# Editing a nanobody against a cyclophilin-like domain-containing protein

The target is a cyclophilin-like domain-containing protein from Pseudomonadota.

Target sequence: MTHLIEISTNQSRHSVTAALRLDLPQDVIDTFLAATEQPLRMAVDHTMSTGDYFLSRGRPPRHPVQAGSQATPFGGVPVLLSRLKAGDVLYSGGNDMSFAYGPHITEPLVARGPVLARVPVEQLDAFWTFGRDVWEASYRKHELSIITVVRKGA

Starting nanobody, numbered sequentially from its first residue: QVQLQESGGGLVQAGGSLRLSCAASEHTFSDYAVGWFRQAPGKEREFVAAINWSGSYTYYADSVKGRFTISRDNAKRTQYLQMSSLKPEDTAVYYCAAAAYMFDVSDDSFWEYWGQGTQVTVSS

Folding the sequences together gives this model.
Amino acid sequence: MTHLIEISTNQSRHSVTAALRLDLPQDVIDTFLAATEQPLRMAVDHTMSTGDYFLSRGRPPRHPVQAGSQATPFGGVPVLLSRLKAGDVLYSGGNDMSFAYGPHITEPLVARGPVLARVPVEQLDAFWTFGRDVWEASYRKHELSIITVVRKGA
Amino acid sequence: QVQLQESGGGLVQAGGSLRLSCAASEHTFSDYAVGWFRQAPGKEREFVAAINWSGSYTYYADSVKGRFTISRDNAKRTQYLQMSSLKPEDTAVYYCAAAAYMFDVSDDSFWEYWGQGTQVTVSS
């Protein structure tokens, strides 16, 4: 069974889909499925020093969920940001996600959780434009970007 | 850079069995998921089976469930596809592929490294 998510933002007409990993521990998947029973809306917390990458954070869940940090990444397996591929979508636990929308990620930080999903190659140009529209919103328009993630199919 | 080599292809009678192998030259192979795809002449390449790095997750196309078994021996850096109850429709070039993670296993764009292929011919 293959699960897809749709990723959209108020800042871009370009939305993309991503395929969930099939080989994550079930408790990681179950935590994500609970967070996305309804559309997951997250505010962008972008930094320019990371390159083609941004963090987003949703409202804290009512029931505490162990969220990842650089010291203790959600799901336990460290991933360097500089090793991500364009198209990688990461899950930090709780209502927090991050997005590698292009190939130029230079910051040698540890991600707060695992790669959760990947945007297929035919949508990577759209995903890059999506990420650049979020960047423009943050640094030129000074507008809040909201990322919405919705589960599709299953 | 992972380099993959298939072996074990050949000619077999319908109802027979064949075991394909996929081997890699590098010790990091045990960190990768392995998939098998096949392509008959004039058809699109299609997914057959996949196994993750530890062997704890396996997936099969509906057309091969119950007849094919994927397994791996990480000490030998080798993955196997045991094919049983073979049909003429199983005739194809079989490719092994590797990737760090298993996404949509049927979408060959998620697979990072590919072997050269081995021919399987099932005669009636």

All structures below, and every gain, loss or tie, are computational estimates rather than laboratory measurements.

## F to I at position 103, E to W at position 112

The first variant changed two residues in CDR3, the nanobody's third binding loop: F103 became isoleucine and E112 became tryptophan. It ranked worse than the parent, meaning the best design so far, which here was the starting nanobody. In the parent, F103 packed against the target's A19, R21, V115, A117 and R118, while E112 formed a salt bridge with the target's K85. The variant's pose was too uncertain to show what replaced those contacts. A likely reason is that tryptophan, having no charge, could not pair with K85 as glutamate had. The parent stayed as it was.

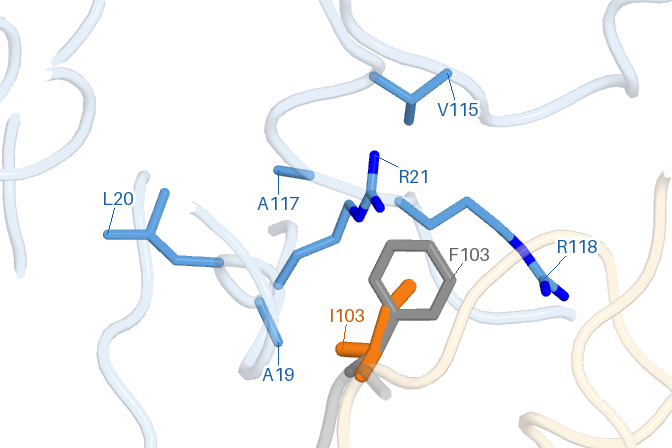
F to I at position 103, with the old side chain in gray, the new one in orange and the target's A19, L20, R21, V115, A117 and R118 in blue. Dashes in these pictures mark polar contacts in a single prediction; the description keeps to bonds found in a majority of the models.

## Y to W at position 57, F to P at position 103

This variant joined a change in CDR2, the second binding loop, to one in CDR3: Y57 became tryptophan and F103 became proline. It scored below the parent, which was kept. Y57 had packed on the target's D23 and used its side chain to hydrogen-bond to the backbone of L24. F103 had held the same broad patch described above. No reliable pose emerged for either replacement. Proline is much smaller than phenylalanine and has no aromatic ring, so it probably filled the patch around R21 and A117 less well, though the share of the loss due to each change is unknown.

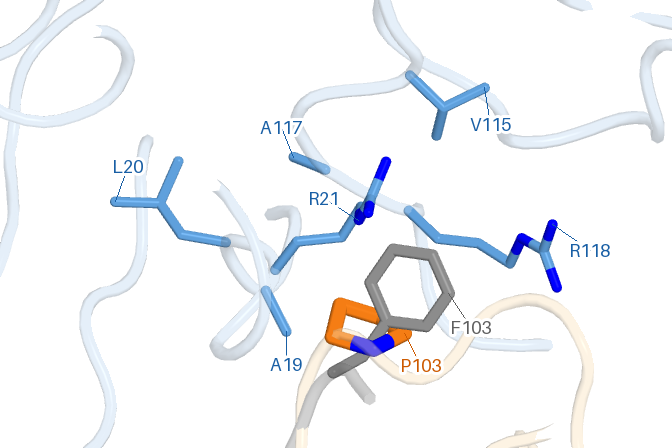
F to P at position 103, laid onto the parent's pose, near the target's A19, L20, R21, V115, A117 and R118.

## S to D at position 54, A to D at position 100

Here two aspartates were introduced, one at S54 in CDR2 and one at A100 in CDR3. The variant was strongly favored by the calculation, ranking far better than the parent, so both changes were carried forward. Position 54 had no steady contact with the target before or after. A100 had made only marginal contact with the target's D23, whereas D100 formed salt bridges with K85 and R118. The binder's N52 also came to pack on D23. The gain plausibly owed much to placing a negative charge beside two positive ones, but the two changes were not tested apart.

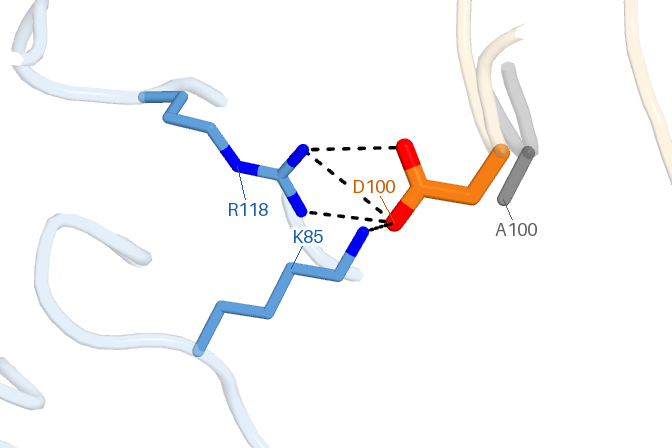
A to D at position 100, with the target's K85 and R118.

## F to M at position 103, S to Y at position 109

Both changes fell in CDR3: F103 became methionine and S109 became tyrosine. The variant was far inferior by the score, and the parent, now carrying D54 and D100, was retained. F103 still packed across A19, R21, V115, A117 and R118, while S109 only grazed the target's P120, V121 and E122. The model did not settle on a trustworthy placement for the new side chains. Methionine is nonpolar, as phenylalanine is, but it lacks the flat aromatic ring, which may be what this patch rewards. The bulkier residue at 109 may have contributed too.

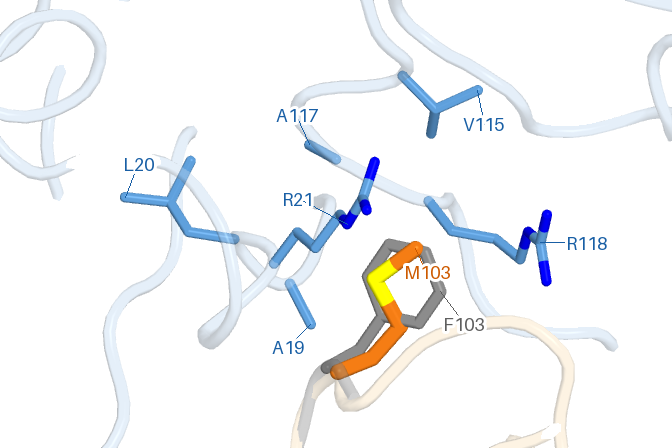
F to M at position 103, near the target's A19, L20, R21, V115, A117 and R118.

## N to R at position 52, Y to D at position 57, F to I at position 103, F to M at position 110

Four contact residues changed together: N52 to arginine and Y57 to aspartate in CDR2, and F103 to isoleucine and F110 to methionine in CDR3. This variant was predicted to bind far worse than the parent, and none of its changes was kept. N52 and Y57 had both packed on the target's D23, with Y57 also hydrogen-bonding to the backbone of L24. F110 had packed on A19, R118 and P120. The new contacts could not be read with confidence. One probable problem was D57, which put a negative charge where the parent had touched the negatively charged D23.

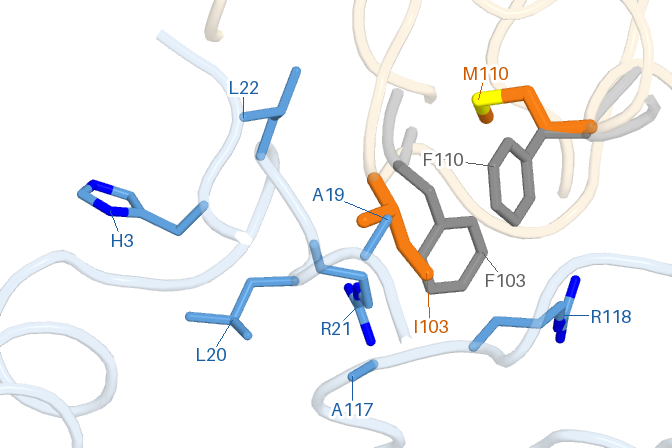
F to I at position 103 and F to M at position 110, laid onto the parent's pose, near the target's H3, A19, L20, R21, L22, A117 and R118.

## S to D at position 109, F to W at position 110

Two neighbors in CDR3 changed: S109 became aspartate and F110 became tryptophan. The score put this variant level with the parent, which therefore remained in place. W110 packed on the same target residues as F110 had, namely A19, R118 and P120. This suggests that a second large aromatic side chain can serve at that position. D109 lost the faint touch that S109 had made. Elsewhere, F103 no longer packed on V115, and the binder's D107 no longer sat close to the target's like-charged E122.

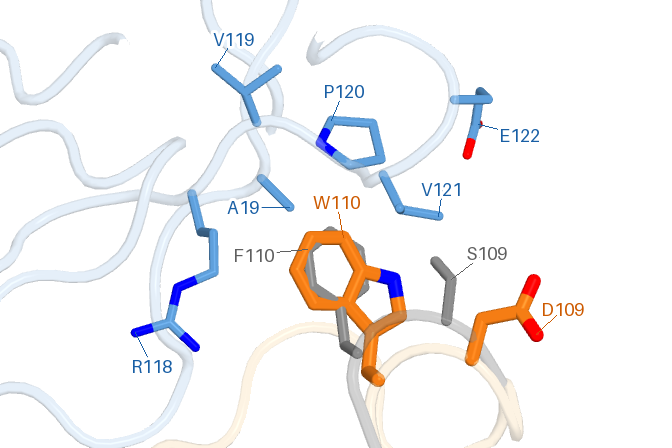
F to W at position 110 and S to D at position 109, near the target's A19, R118, V119, P120, V121 and E122.

## D to W at position 100, Y to F at position 101, F to I at position 103, S to Y at position 109

Four CDR3 residues changed: D100 to tryptophan, Y101 to phenylalanine, F103 to isoleucine and S109 to tyrosine. The calculation disfavored the variant heavily, and the parent stood. D100 had supplied the salt bridges to K85 and R118, and Y101 had packed on R21 and V115. The variant's pose was not dependable enough to compare contacts. Tryptophan has no negative charge, so losing the pairing with K85 and R118 is a reasonable partial explanation, but the other three changes cannot be separated from it.

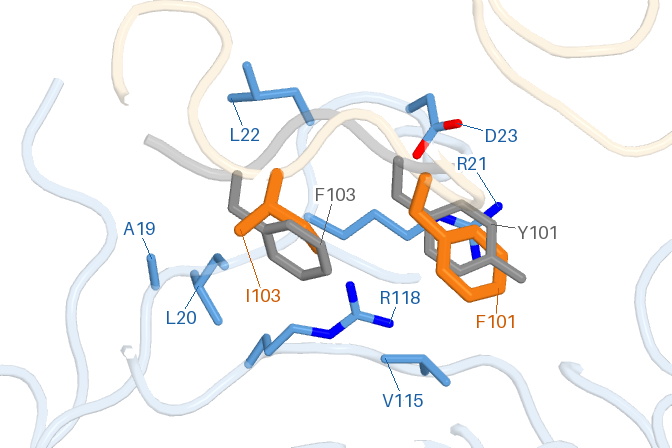
F to I at position 103 and Y to F at position 101, near the target's A19, L20, R21, L22, D23, V115 and R118.

## F to T at position 103, F to D at position 110

Both CDR3 phenylalanines were replaced, F103 by threonine and F110 by aspartate. The result ranked far worse than the parent, so neither change went forward. Together the two rings had covered A19, R21, V115, A117, R118 and P120 on the target. What the replacements touched could not be determined. Both are smaller and more polar than phenylalanine, and so were probably poor substitutes against the nonpolar parts of this surface.

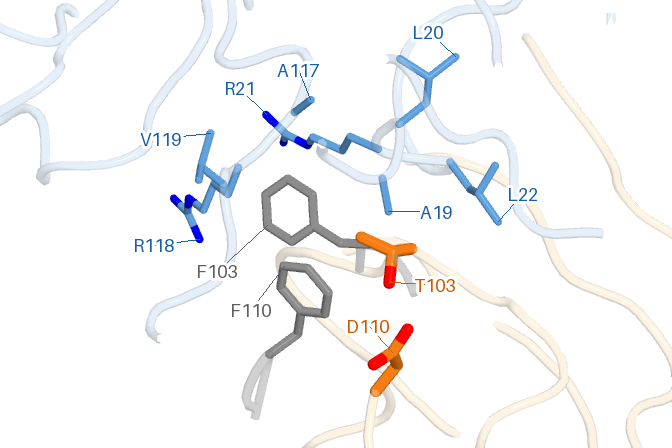
F to T at position 103 and F to D at position 110, near the target's A19, L20, R21, L22, A117, R118 and V119.

## Y to Q at position 101, S to T at position 109

In this CDR3 pair, Y101 became glutamine and S109 became threonine. The variant scored far below the parent, which was kept. Its contacts could be compared directly. Y101 had packed on R21 and V115; Q101 still packed on R21 and hydrogen-bonded to it, but lost V115. T109 made only slight contact, much as S109 had. In CDR2, N52 gained a hydrogen bond to D23 and Y57 packed on L22, yet Y57 and Y59 lost their hydrogen bonds to the backbones of L24 and L22. Glutamine lacks an aromatic ring, so one new polar contact may not have made up for the lost packing.

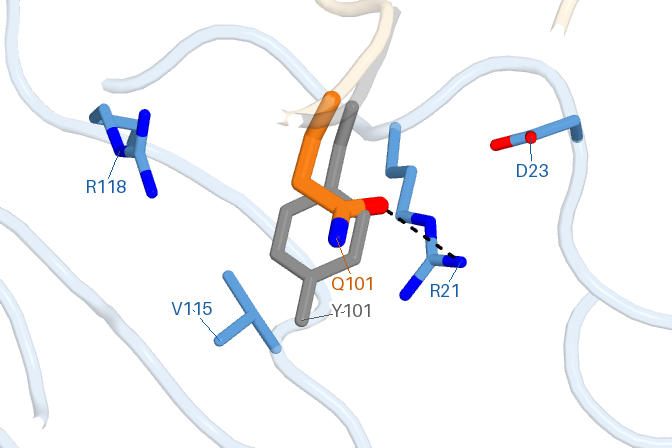
Y to Q at position 101, near the target's R21, D23, V115 and R118.

## N to R at position 52, Y to F at position 57

Two CDR2 residues changed, N52 to arginine and Y57 to phenylalanine. The variant ranked worse, though not drastically so, and the parent was unchanged. R52 kept its packing on D23 and gained a hydrogen bond to that residue's backbone, but it also sat near the target's R21, another positive charge. F57 packed on L22 instead of D23 and no longer hydrogen-bonded to the backbone of L24. Phenylalanine keeps the ring of tyrosine but not its hydroxyl group, which fits the loss of that bond.

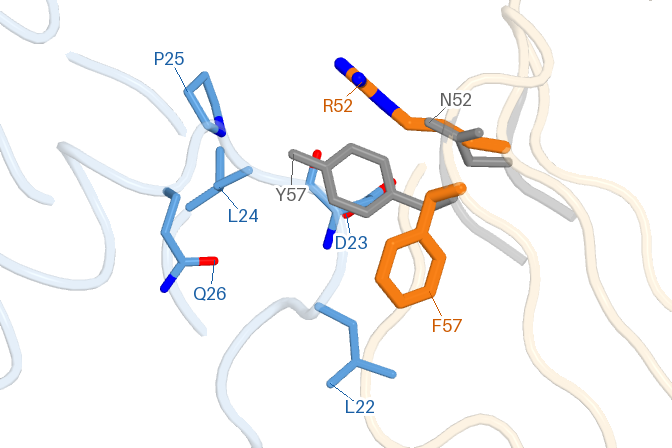
Y to F at position 57 and N to R at position 52, near the target's L22, D23, L24, P25 and Q26.

## V to A at position 105, F to A at position 110

Two CDR3 side chains were cut back to alanine, at V105 and F110. This variant was far inferior by the score, leaving the parent in place. V105 had packed on the target's L22, and A105 only brushed it. A110 kept no steady contact where F110 had packed on A19, R118 and P120. The simplest inference is that alanine was too small to fill either place. The effects reached CDR2 as well: Y57 shifted to packing on L22 and lost its bond to the L24 backbone, while Y59 lost both its packing on L22 and its hydrogen bond to that residue's backbone.

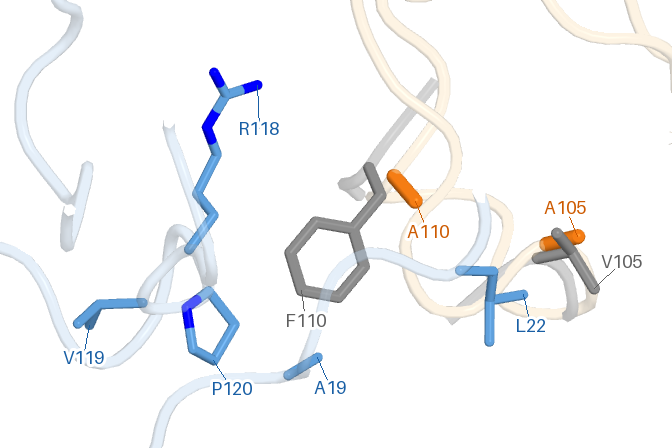
F to A at position 110 and V to A at position 105, near the target's A19, L22, R118, V119 and P120.

## Y to L at position 59, Y to R at position 101, F to S at position 103, S to T at position 109

One CDR2 residue and three in CDR3 changed: Y59 to leucine, Y101 to arginine, F103 to serine and S109 to threonine. The variant was predicted to bind far worse than the parent, and all four changes were dropped. Y59 had packed on L22 and hydrogen-bonded to its backbone, while Y101 had packed on R21 and V115. The altered interface could not be modelled with confidence. Arginine at 101 probably suited its surroundings badly, because it would bring a positive charge toward the target's R21.

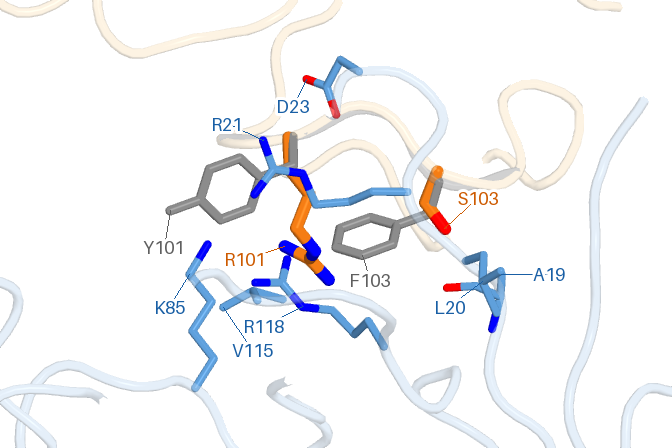
F to S at position 103 and Y to R at position 101, laid onto the parent's pose, near the target's A19, L20, R21, D23, K85, V115 and R118.

## F to Y at position 103, D to I at position 104

Adjacent CDR3 residues changed: F103 became tyrosine and D104 became isoleucine. The variant ranked far worse, and the parent was retained. D104 had packed on the target's T2, beside the wide patch covered by F103. The calculation gave no firm view of the new contacts. Tyrosine keeps an aromatic ring, so aromaticity alone was evidently not enough for this pair to succeed. Its added polar hydroxyl may have been unwelcome, but the isoleucine could equally be at fault.

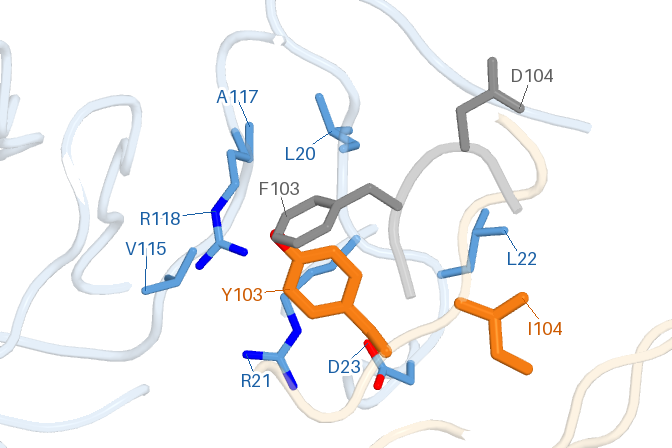
F to Y at position 103 and D to I at position 104, laid onto the parent's pose, near the target's L20, R21, L22, D23, V115, A117 and R118.

## N to Q at position 52, Y to L at position 101

This variant paired glutamine for N52 in CDR2 with leucine for Y101 in CDR3. It was strongly disfavored by the calculation, and the parent held its place. Q52 hydrogen-bonded to D23 rather than packing on it. L101 still packed on both R21 and V115, so the contacts at that position do not themselves account for the drop. Other contacts were lost: the side-chain bonds from Y57 and Y59 to the backbones of L24 and L22, and the bond from M102's backbone to D23. D100 additionally packed on K85. Losing the aromatic ring at 101 may have mattered.

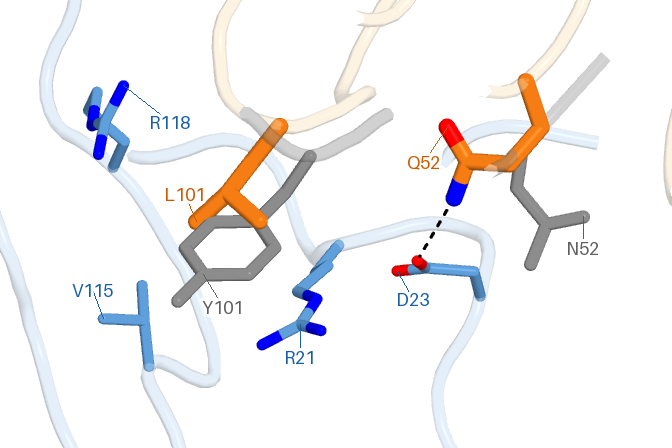
Y to L at position 101 and N to Q at position 52, near the target's R21, D23, V115 and R118.

## F to E at position 103, D to E at position 104

Glutamate replaced both F103 and D104 in CDR3. The variant scored far below the parent, which was left unaltered. The parent's F103 had packed on A19, R21, V115, A117 and R118, and its D104 on T2. The new contacts remained unresolved. D to E preserves the charge, whereas F to E swaps a nonpolar ring for a charged chain. The latter is the likelier source of trouble near A19, V115 and A117, despite the positive charges of R21 and R118 nearby.

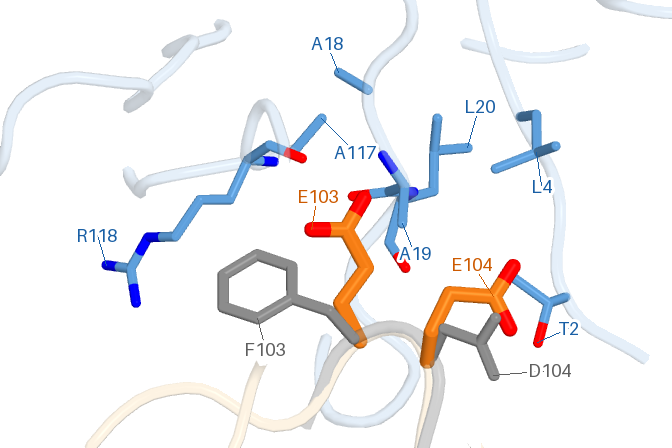
F to E at position 103 and D to E at position 104, laid onto the parent's pose, near the target's T2, L4, A18, A19, L20, A117 and R118.

## W to N at position 53, D to T at position 108

W53 in CDR2 became asparagine, and D108 in CDR3 became threonine. The variant ranked better than the parent, and both changes were carried forward. Neither position steadily touched the target before or after. The one recorded difference was that the binder's D107 no longer sat close to the target's E122, which has the same charge. Easing that repulsion might have helped, but the same shift accompanied a tie in the variant with D109 and W110. The contacts therefore leave the gain largely unexplained.

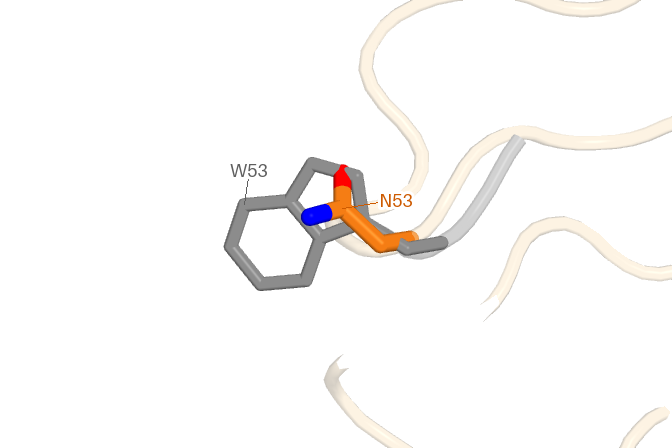
W to N at position 53, where no target residue is close enough to be drawn.

## A to S at position 33, S to K at position 56, T to I at position 58, M to L at position 102

Four changes were spread over all three binding loops: A33 to serine in CDR1, S56 to lysine and T58 to isoleucine in CDR2, and M102 to leucine in CDR3. The variant was superior by the score, and all four entered the parent. S33 made a faint contact with D23, while positions 56 and 58 stayed clear of steady contact. L102 reproduced M102's contacts: paired backbone hydrogen bonds with L22, a hydrogen bond from its own backbone to D23, and packing on D23. One nonpolar side chain evidently stood in for another there, but the contacts do not show where the improvement came from.

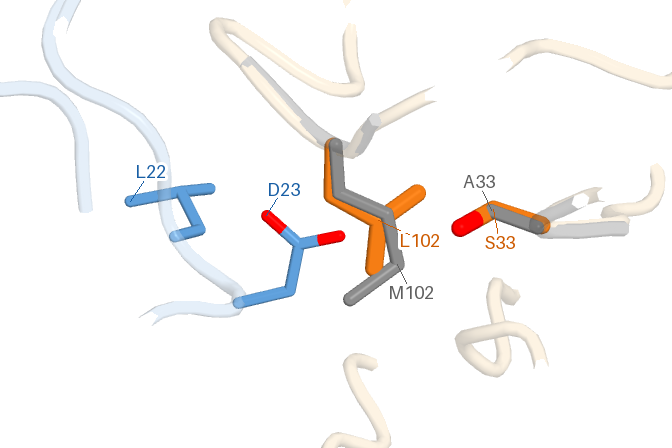
M to L at position 102 and A to S at position 33, near the target's L22 and D23.

## S to A at position 33, N to S at position 52

This variant returned position 33 in CDR1 to alanine and changed N52 in CDR2 to serine. It ranked about the same as the parent, so the parent was kept. A33 lost the faint contact with D23, and S52 only skimmed that residue where N52 had packed on it. Serine is smaller than asparagine, which fits the thinner contact. Either these contacts counted for little in the score, or the two changes offset each other.

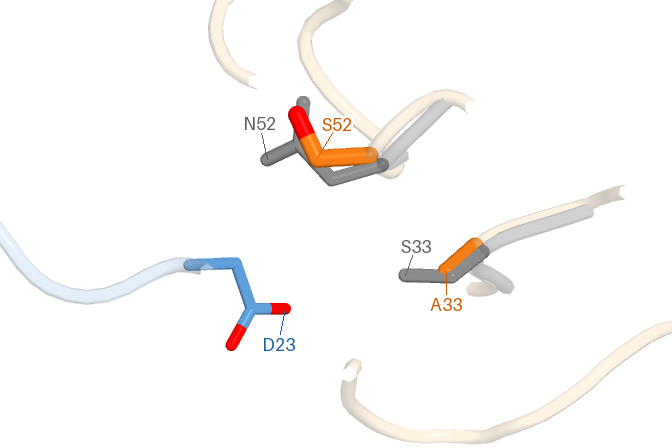
N to S at position 52 and S to A at position 33, near the target's D23.

## The final design

The overall best was the variant that brought in S33, K56, I58 and L102, on top of D54, D100, N53 and T108. It ranked far better than the starting nanobody, and its interface was modelled with confidence.

Final nanobody sequence: QVQLQESGGGLVQAGGSLRLSCAASEHTFSDYSVGWFRQAPGKEREFVAAINNDGKYIYYADSVKGRFTISRDNAKRTQYLQMSSLKPEDTAVYYCAAADYLFDVSDTSFWEYWGQGTQVTVSS

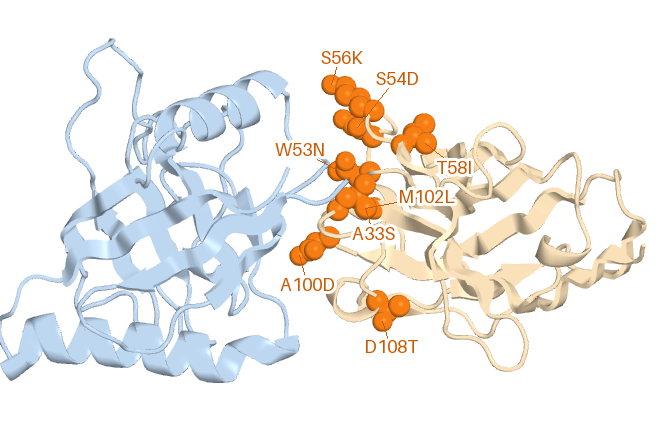
The whole final complex, with the target in pale blue, the binder in pale orange and the side chains that differ from the start shown as orange spheres.

## What this target wants from a binder

The predictions favor a large aromatic side chain at three CDR3 positions. At 103, phenylalanine faces A19, R21, A117 and R118, and every replacement tried lost ground, tyrosine included, though always alongside another change. At 110, tryptophan matched phenylalanine when paired with D109, while methionine, aspartate and alanine came in losing combinations. At 101, tyrosine packs on R21 and V115. Phenylalanine, glutamine, arginine and leucine all appeared in much poorer variants, again never alone.

Negative charge is favored where the target is positive. D100 faces K85 and R118, and E112 faces K85. Aspartate at 100 arrived with a large gain, but D54 came with it. Tryptophan at either site accompanied a loss, again among other changes.

In CDR2, the predictions favor tyrosine at 57 and 59, whose side chains hydrogen-bond to the backbones of L24 and L22. Tryptophan, aspartate and phenylalanine at 57, and leucine at 59, all came in poorer variants. Position 52, beside D23, looks more forgiving: serine was part of a tie, though arginine and glutamine came in losing pairs.

At 102, a nonpolar side chain is enough in these models, since both methionine and leucine allow the backbone bonds to L22 and D23. Valine at 105 and aspartate at 104 are best kept, on thinner evidence. What to avoid is shrinking or charging the aromatic positions, and placing negative charge against D23 or positive charge against R21. Finally, positions without steady contact, such as 53, 56, 58 and 108, are still worth varying: changes there were part of predicted gains that the contacts cannot explain.